# Minibinder substitutions against a bacterial 4VR domain protein

The target was a bacterial 4-vinyl reductase (4VR) domain-containing protein, possibly represented here by a single domain. The binder was a helical minibinder of 68 residues.

Target sequence: MPTIQEQLLASILRGDQQVANREHLGAMVPIQLFQAMRLVGMGSAIQDMVGDGADALVYRSGQSLGEILGKAVLPQADNDLGKYVGLIRAVCLQLSIGQVVVEKVALQDDLIRLRVDECVSCAGIEAADHPICHFEAGMVGGIVRTFTKTSVRAIETRCNATGDGTCGIDVHILNRQ

Starting binder: MTAEELLKKAEEIAKNGNIYDIEVYYDFLLGYAEAKIRNSKGDPEILKLWEEAKEIVEKEYKEALKKQ

Predicted complex (target, then binder):
């Protein structure tokens, strides 16, 4: 019997538009459901438990998703970064996470820069005093880690919630061989 | 957690952890220090303390990864 994760990945890769037991409500949910779970539900409970470490835990949860998605598409990428990111972009569009775009590949500087347009965590949120898309920063980090097979750290340097019009993420490679 | 406690935890993970432990815990420690910097409200002593701690942890993280 496939695991929950395996069933979910198969549904994503098939592009399922119908979901059993959602005959009336359909497969789509409002963005506010995700944002309430991400920004409100996870925020206060995690903050109460670990204090200033809360954002790091959200980052790690995103990295887990990025690795899972990356591993699912990596065999089809033929060891080509452009093809890999194209496959990732398609999955992220299917899930309405955002539009993933590579802005710069500067491996001599241990840097890959990406952006996530229309990012699900921060769309419609304004007046934050710092970037808030910790989940998506982690996800982009996990995506890059999976391709490069290196330890990485992703930093969101631009955020729609701080007025930058997109979510820009710098991925630093920590142990390039 | 204080900056001293954070640095001590980083040393323990570097000595005792596998690559997974190092990645998981150093990401947490760096995120913690970053949040302290953001929450400093511009206090130069808090900024200096936590920026120095963050820099040390970043260096130790890269060194710990080299040993794997």
């Amino acid at each position: 019997m496939p695991t929950i994760q395996e069933q979910l990945l198969a549904s994503i890769l098939r592009g399922d538009q119908q979901v059993a037991n959602r005959e009336h409500l359909g497969a789509m949910v409002p963005i506010q459901l995700f944002q309430a779970m991400r920004l409100v539900g996870m925020g206060s409970a995690i903050q109460d438990m670990v204090g200033d470490g809360a954002d790091a835990l959200v980052y790690r949860s995103g990295q887990s998703l990025g690795e899972i998605l990356g591993k699912a598409v990596l065999p089809q990428a033929d060891n080509d970064l452009g093809k890999y990111v194209g496959l990732i972009r398609a999955v992220c569009l299917q899930l309405s996470i955002g539009q993933v775009v590579v802005e710069k590949v500067a491996l001599q500087d241990d840097l890959i820069r990406l952006r996530v347009d229309e990012c699900v965590s921060c769309a419609g949120i304004e007046a934050a005093d710092h970037p808030i898309c910790h989940f998506e920063a982690g996800m982009v980090g996990g995506i890059v880690r999976t391709f490069t097979k290196t330890s990485v750290r992703a930093i969101e340097t631009r955020c729609n919630a701080t007025g930058d019009g997109t979510c820009g993420i710098d991925v630093h490679i920590l142990n390039r061989q | 957690m204080t900056a001293e406690e954070l640095l001590k935890k980083a040393e323990e993970i570097a000595k005792n952890g596998n690559i997974y432990d190092i990645e998981v815990y150093y990401d947490f420690l760096l995120g913690y220090a970053e949040a302290k910097i953001r929450n400093s409200k511009g206090d130069p002593e808090i900024l200096k303390l936590w920026e120095e701690a963050k820099e040390i942890v970043e260096k130790e993280y890269k060194e710990a990864l080299k040993k794997q």

The target site combined a helical stretch (Asp55, Ala56, Tyr59, Arg60) and its preceding loop (Asp52, Gly53) with nearby His130, His134, Arg145, Ser151, Arg153 and Leu174. The binder's second helix lay across it, with support from the third.

All structures and binding effects here are model predictions, so experiments might show something different. Each variant was built on, and compared with, the baseline, meaning the best design up to that point.

## E23Y, E34S and L65Y

With E23Y, E34S and L65Y, predicted binding deteriorated sharply versus the starting design. Binder Glu23 and Glu34 had formed salt bridges with target Arg145 and Arg153, respectively, and binder Leu65 had rested against target Ser151, Leu174 and Asn175. The variant could not be placed reliably. Removing acids that faced arginines was a plausible cause, although the bulkier residue at 65 may have contributed.

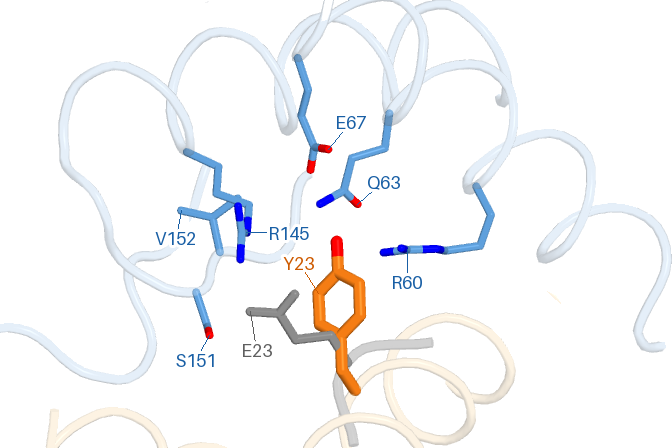
E23Y overlaid on the baseline pose near target Arg145 and Ser151, with the old side chain in gray, the new one in orange and target residues in blue. In every panel, a dashed line is a polar contact in that particular model; only those that persist from model to model count as bonds in the text.

## L30Q, A35Q and L65V

L30Q, A35Q and L65V were flagged for a large predicted affinity loss. In the baseline, binder Leu30 had leaned on target Arg153, and binder Ala35 on target Asp52. No dependable complex emerged. Glutamine made those positions more polar and valine shortened the reach toward target Leu174, but the effects could not be separated.

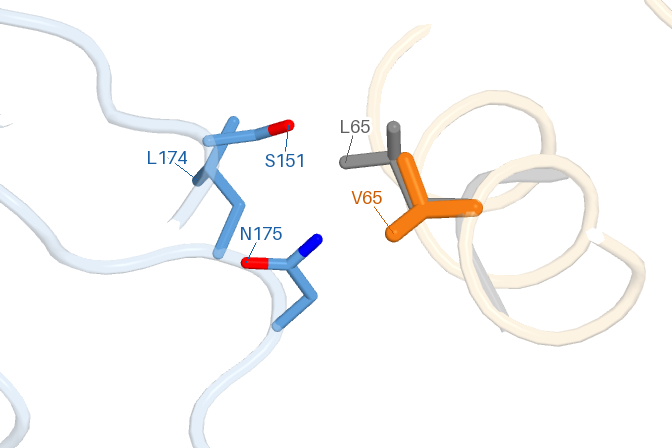
L65V overlaid on the baseline pose, beside target Ser151, Leu174 and Asn175.

## E23K

The model estimated that E23K greatly diminished binding. Binder Glu23 had paired with target Arg145 and hydrogen-bonded to target Ser151, whereas the lysine variant had no trustworthy pose. Reversing the charge probably replaced attraction to the arginine with repulsion.

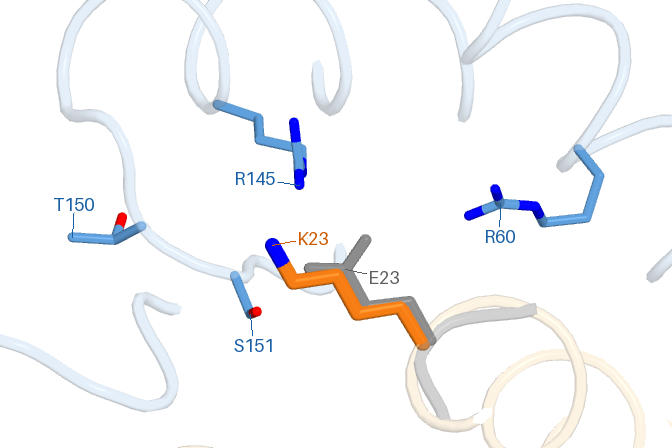
E23K overlaid on the baseline pose, with target Arg60, Arg145 and Ser151.

## L30K

Under L30K, modelled binding fell far below the baseline. Binder Leu30 had lain against target Arg153, and with lysine the binding arrangement became uncertain. Leucine can cover the hydrocarbon part of an arginine side chain, while lysine likely brought an unwelcome positive charge alongside it.

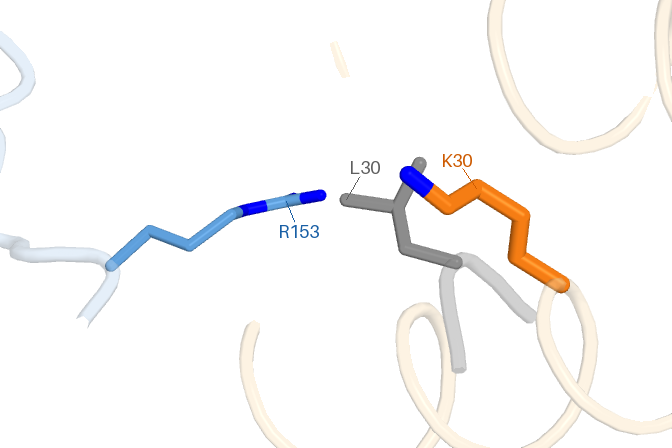
L30K beside target Arg153.

## G31F

G31F registered as a large predicted affinity gain. Binder Gly31 had only grazed target Asp52, Ala56 and Arg153. The new phenylalanine packed against target Asp55, Ala56, Tyr59 and His134, apparently filling space that glycine had left empty and giving the aromatic residues there a partner.

Elsewhere, binder Asp27 gained contact with target Tyr59 but lost its salt bridge to target Arg153, which binder Glu58 and the like-charged Lys54 now approached. Binder Asn39 lost its hydrogen bond to target Asp52. G31F was carried forward into the baseline.

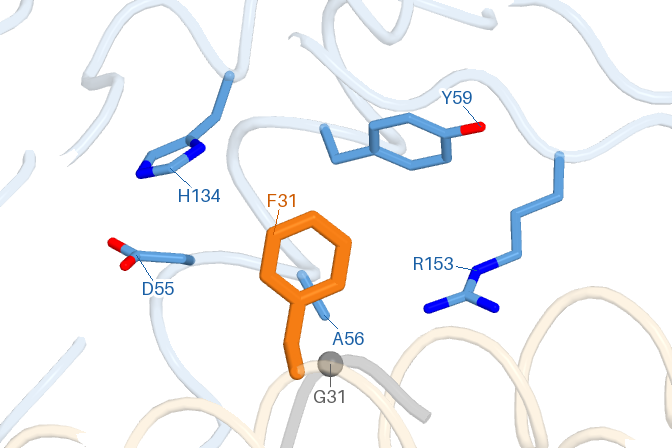
G31F among target Asp55, Ala56, Tyr59, His134 and Arg153.

## F28T, F31N and R38K

By the model's estimate, F28T, F31N and R38K weakened binding severely. Binder Phe28 had covered target Val50, Gly53 and Ala56, next to the patch held by Phe31. Binder Arg38 had formed a salt bridge with target Asp55 and touched target His130. The variant found no reliable placement, perhaps because small polar side chains could not replace the rings, though R38K was not tested separately.

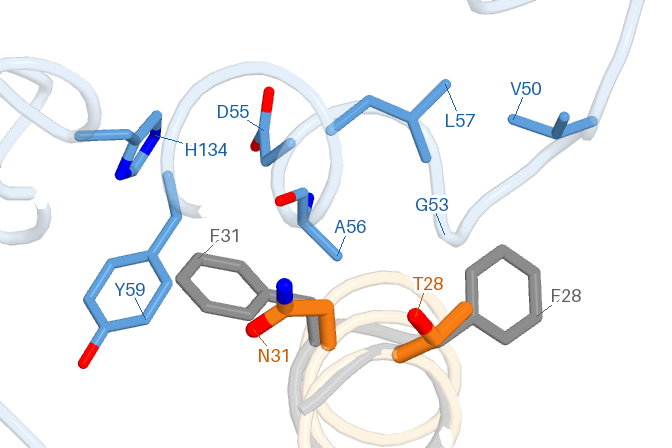
F31N and F28T overlaid on the baseline pose, near target Val50, Ala56, Tyr59 and His134.

## I19M, L30F and L65Q

Computed binding dropped steeply with I19M, L30F and L65Q. Binder Ile19 had only brushed target Ser151, while Leu30 had contacted target Arg153 and Leu65 had met target Ser151 and Leu174. The new complex was too uncertain to interpret. Crowding at 30 and loss of nonpolar contact at 65 were both possible explanations.

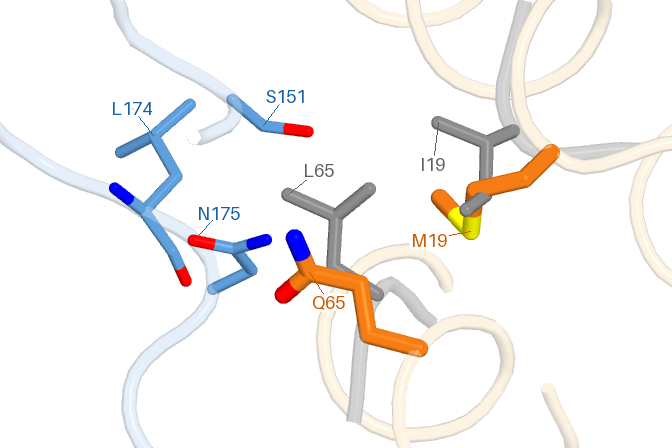
L65Q and I19M, with target Ser151, Leu174 and Asn175.

## Y20K, F31G and E51K

Y20K, F31G and E51K drew a flag for a major predicted loss of affinity. Binder Tyr20 had scarcely reached target Arg60, and neither Lys20 nor either residue at binder position 51 held a steady contact. Restoring glycine at 31 removed the packing on target Tyr59 and His134, and binder Phe28 lost contact with target Ala56. The return of the original Asp27 salt bridge and Asn39 hydrogen bond on the binder did not compensate. The missing ring was the likeliest cause, since this reversed G31F.

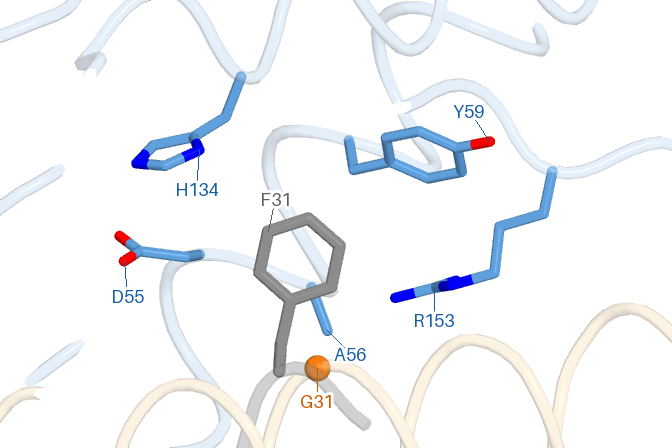
F31G, with target Asp55, Ala56, Tyr59, His134 and Arg153.

## L29Y

The model estimated that L29Y left binding essentially unchanged. Neither leucine nor tyrosine at this binder position made lasting contact with the target. Binder Tyr26 gained contact with target Leu174, while target Arg153 exchanged binder Lys54 and Glu58 for Asp27 and Phe31 as neighbors. These shifts apparently had little net effect, and the substitution was not kept.

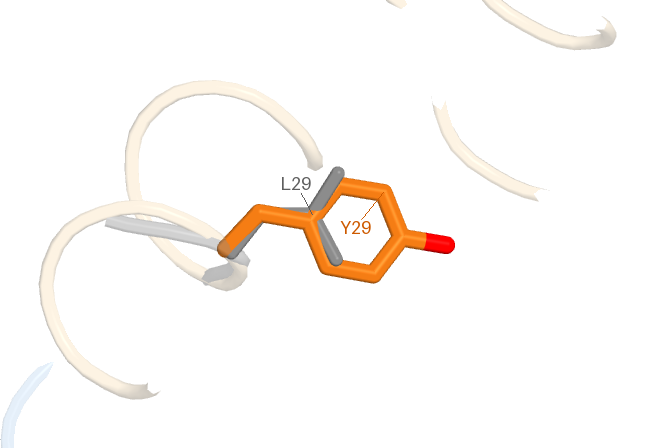
L29Y, with no target residue close enough to be drawn.

## D27E, E34R and N39Y

With D27E, E34R and N39Y, predicted binding declined heavily versus the baseline. Binder Asp27 had packed against target Tyr59 and formed a salt bridge with target Arg60. Binder Glu34 had paired with target Arg153, and Asn39 had lain at the fringe of target Asp52. No credible pose resulted. Setting arginine against arginine at 34 was an obvious suspect, but the longer acid or the added tyrosine could also have interfered.

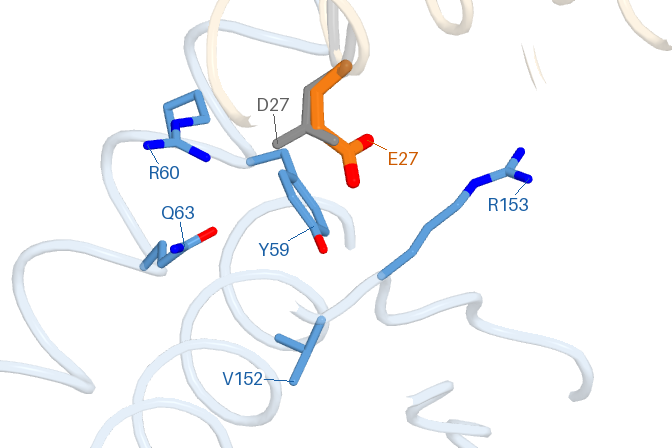
D27E overlaid on the baseline pose, near target Tyr59, Arg60 and Arg153.

## F31T

F31T was flagged for a clear predicted affinity loss. Binder Thr31 still touched target Asp55 and Ala56, and added contact with Gly53 and a hydrogen bond to Arg153, but it no longer reached Tyr59 or His134. Binder Asp27 also left target Tyr59 and Arg60 to pair with Arg153. The new polar interactions seemed a poor exchange for the ring's packing and the Arg60 salt bridge.

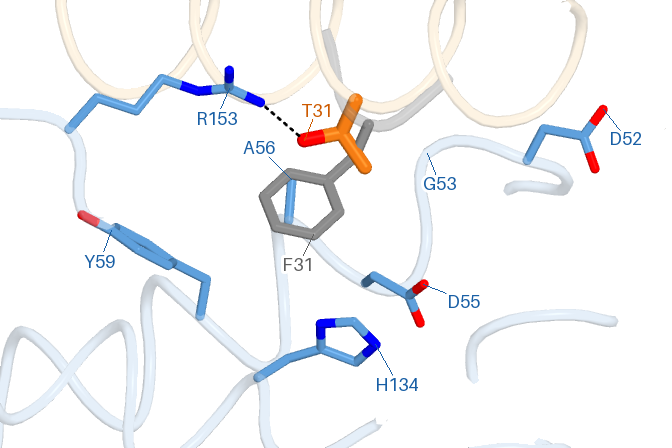
F31T among target Gly53, Asp55, Ala56, Tyr59, His134 and Arg153.

## Y20W, V24Y and F31K

Modelling indicated that Y20W, V24Y and F31K reduced binding drastically. Binder Tyr20 and Val24 had made only glancing contact with target Arg60, while Phe31 had occupied the patch by target Tyr59 and His134. The variant's position on the target was unresolved. Lysine probably suited that patch badly, and the larger rings may have added crowding.

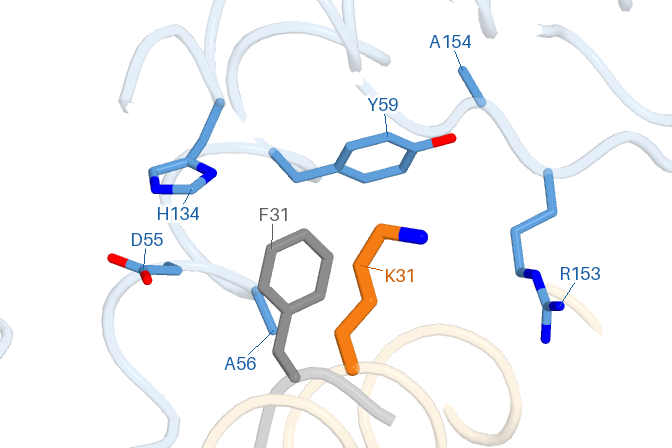
F31K, with target Asp55, Ala56, Tyr59, His134 and Arg153.

## F28L, F31W and R38W

Expected binding fell well short of the baseline with F28L, F31W and R38W. The binder's Phe28 and Phe31 had flanked target Ala56, and its Arg38 had paired with target Asp55. No pose could be trusted, even though 28 and 31 stayed hydrophobic. Tryptophan may have been too large at 31, but the reshaping at 28 and the lost charge at 38 prevented a firm conclusion.

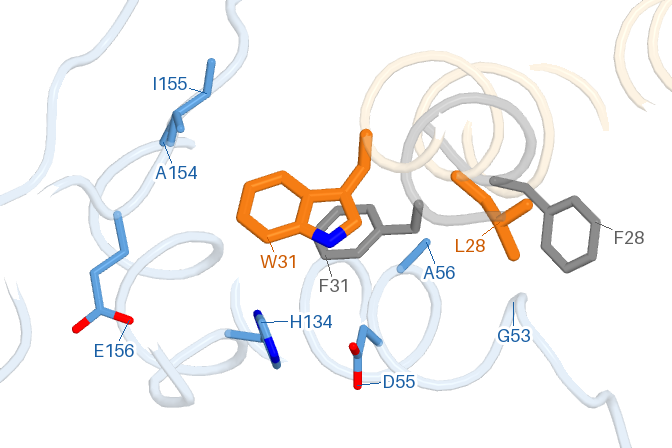
F31W and F28L, near target Gly53, Asp55, Ala56 and His134.

## L30K with Phe31 present

On the Phe31 baseline, L30K was marked as a large predicted affinity loss. Binder Leu30 had still rested on target Arg153, and lysine again left the complex poorly defined. The neighboring ring evidently could not offset what was probably charge repulsion combined with lost packing.

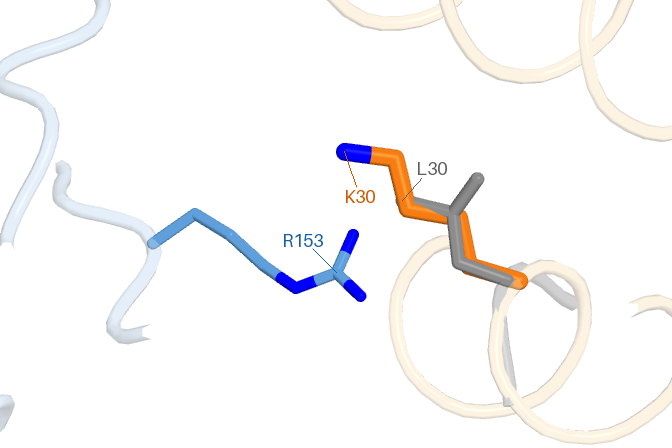
L30K next to target Arg153.

## E23Q

The model estimated that E23Q diminished binding. Binder Gln23 kept the hydrogen bond to target Ser151 but lost the packing against it and the salt bridge with target Arg145. Binder Glu58 also stopped packing against target Arg153. Since glutamine is close to glutamate in size, the result suggested that the negative charge mattered, with neutralization costing less than the earlier reversal.

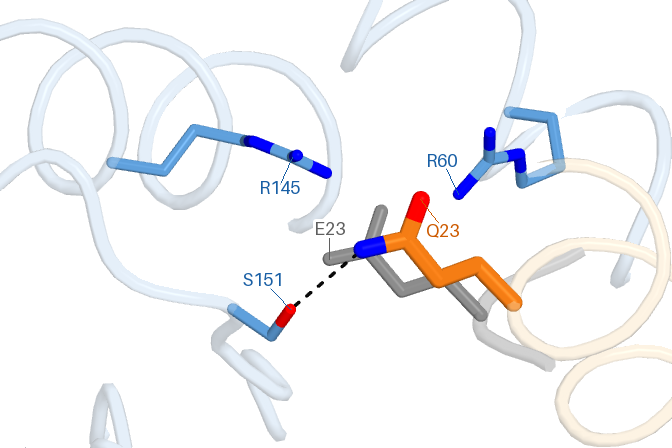
E23Q, with target Arg60, Arg145 and Ser151.

## Y20K, E51K and E60Q

With Y20K, E51K and E60Q, predicted binding improved over the baseline. Binder Lys20 only skimmed target Arg60, as tyrosine had, and binder positions 51 and 60 had no steady target contact before or after. The contacts did not explain the gain, and no one substitution could be credited. All three were carried forward. Because Y20K and E51K were tolerated here, F31G became an even likelier cause of the earlier loss in their company.

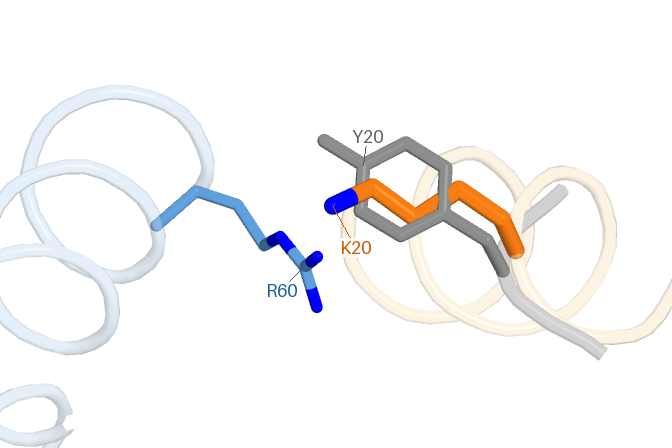
Y20K near target Arg60.

## The final design

The best design overall carried Y20K, G31F, E51K and E60Q. It had a confidently modelled interface and was predicted to bind far better than the starting design.

Final binder: MTAEELLKKAEEIAKNGNIKDIEVYYDFLLFYAEAKIRNSKGDPEILKLWKEAKEIVEKQYKEALKKQ

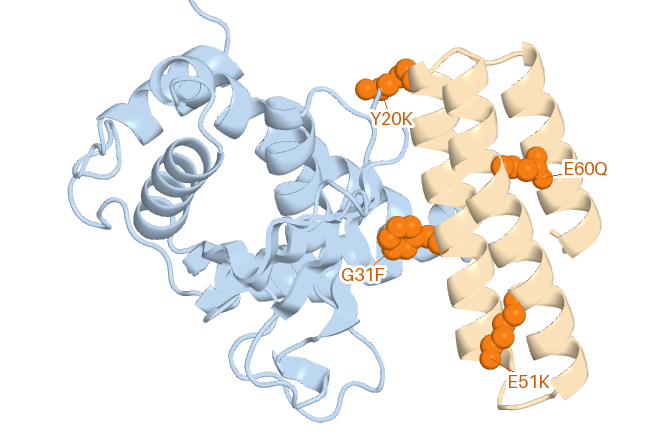
The final complex, with the target in pale blue, the binder in pale orange and side chains that differ from the start as orange spheres.

## What the predictions favor

The predictions favored a hydrophobic center on the binder's second helix. Phenylalanine at 31, against target Asp55, Ala56, Tyr59 and His134, had the strongest support, outperforming both glycine and threonine. Binder Phe28 covered the adjoining surface at target Val50, Gly53, Ala56 and Leu57, and binder Leu30 rested on target Arg153.

Around that center, the predictions favored complementary charges, most clearly binder Glu23 opposite target Arg145. The final model also paired binder Asp27 and Glu58 with target Arg60 and Arg153, and binder Lys36 and Arg38 with target Asp52 and Asp55. Binder Tyr61 and Leu65 added nonpolar contact with target Leu174. Apart from Glu23, these surrounding positions were changed only in combination or not at all, so their individual importance remained uncertain.

The changes to avoid, according to the predictions, were lysine at binder positions 23 or 30, loss of the negative charge at 23, and a small side chain at 31.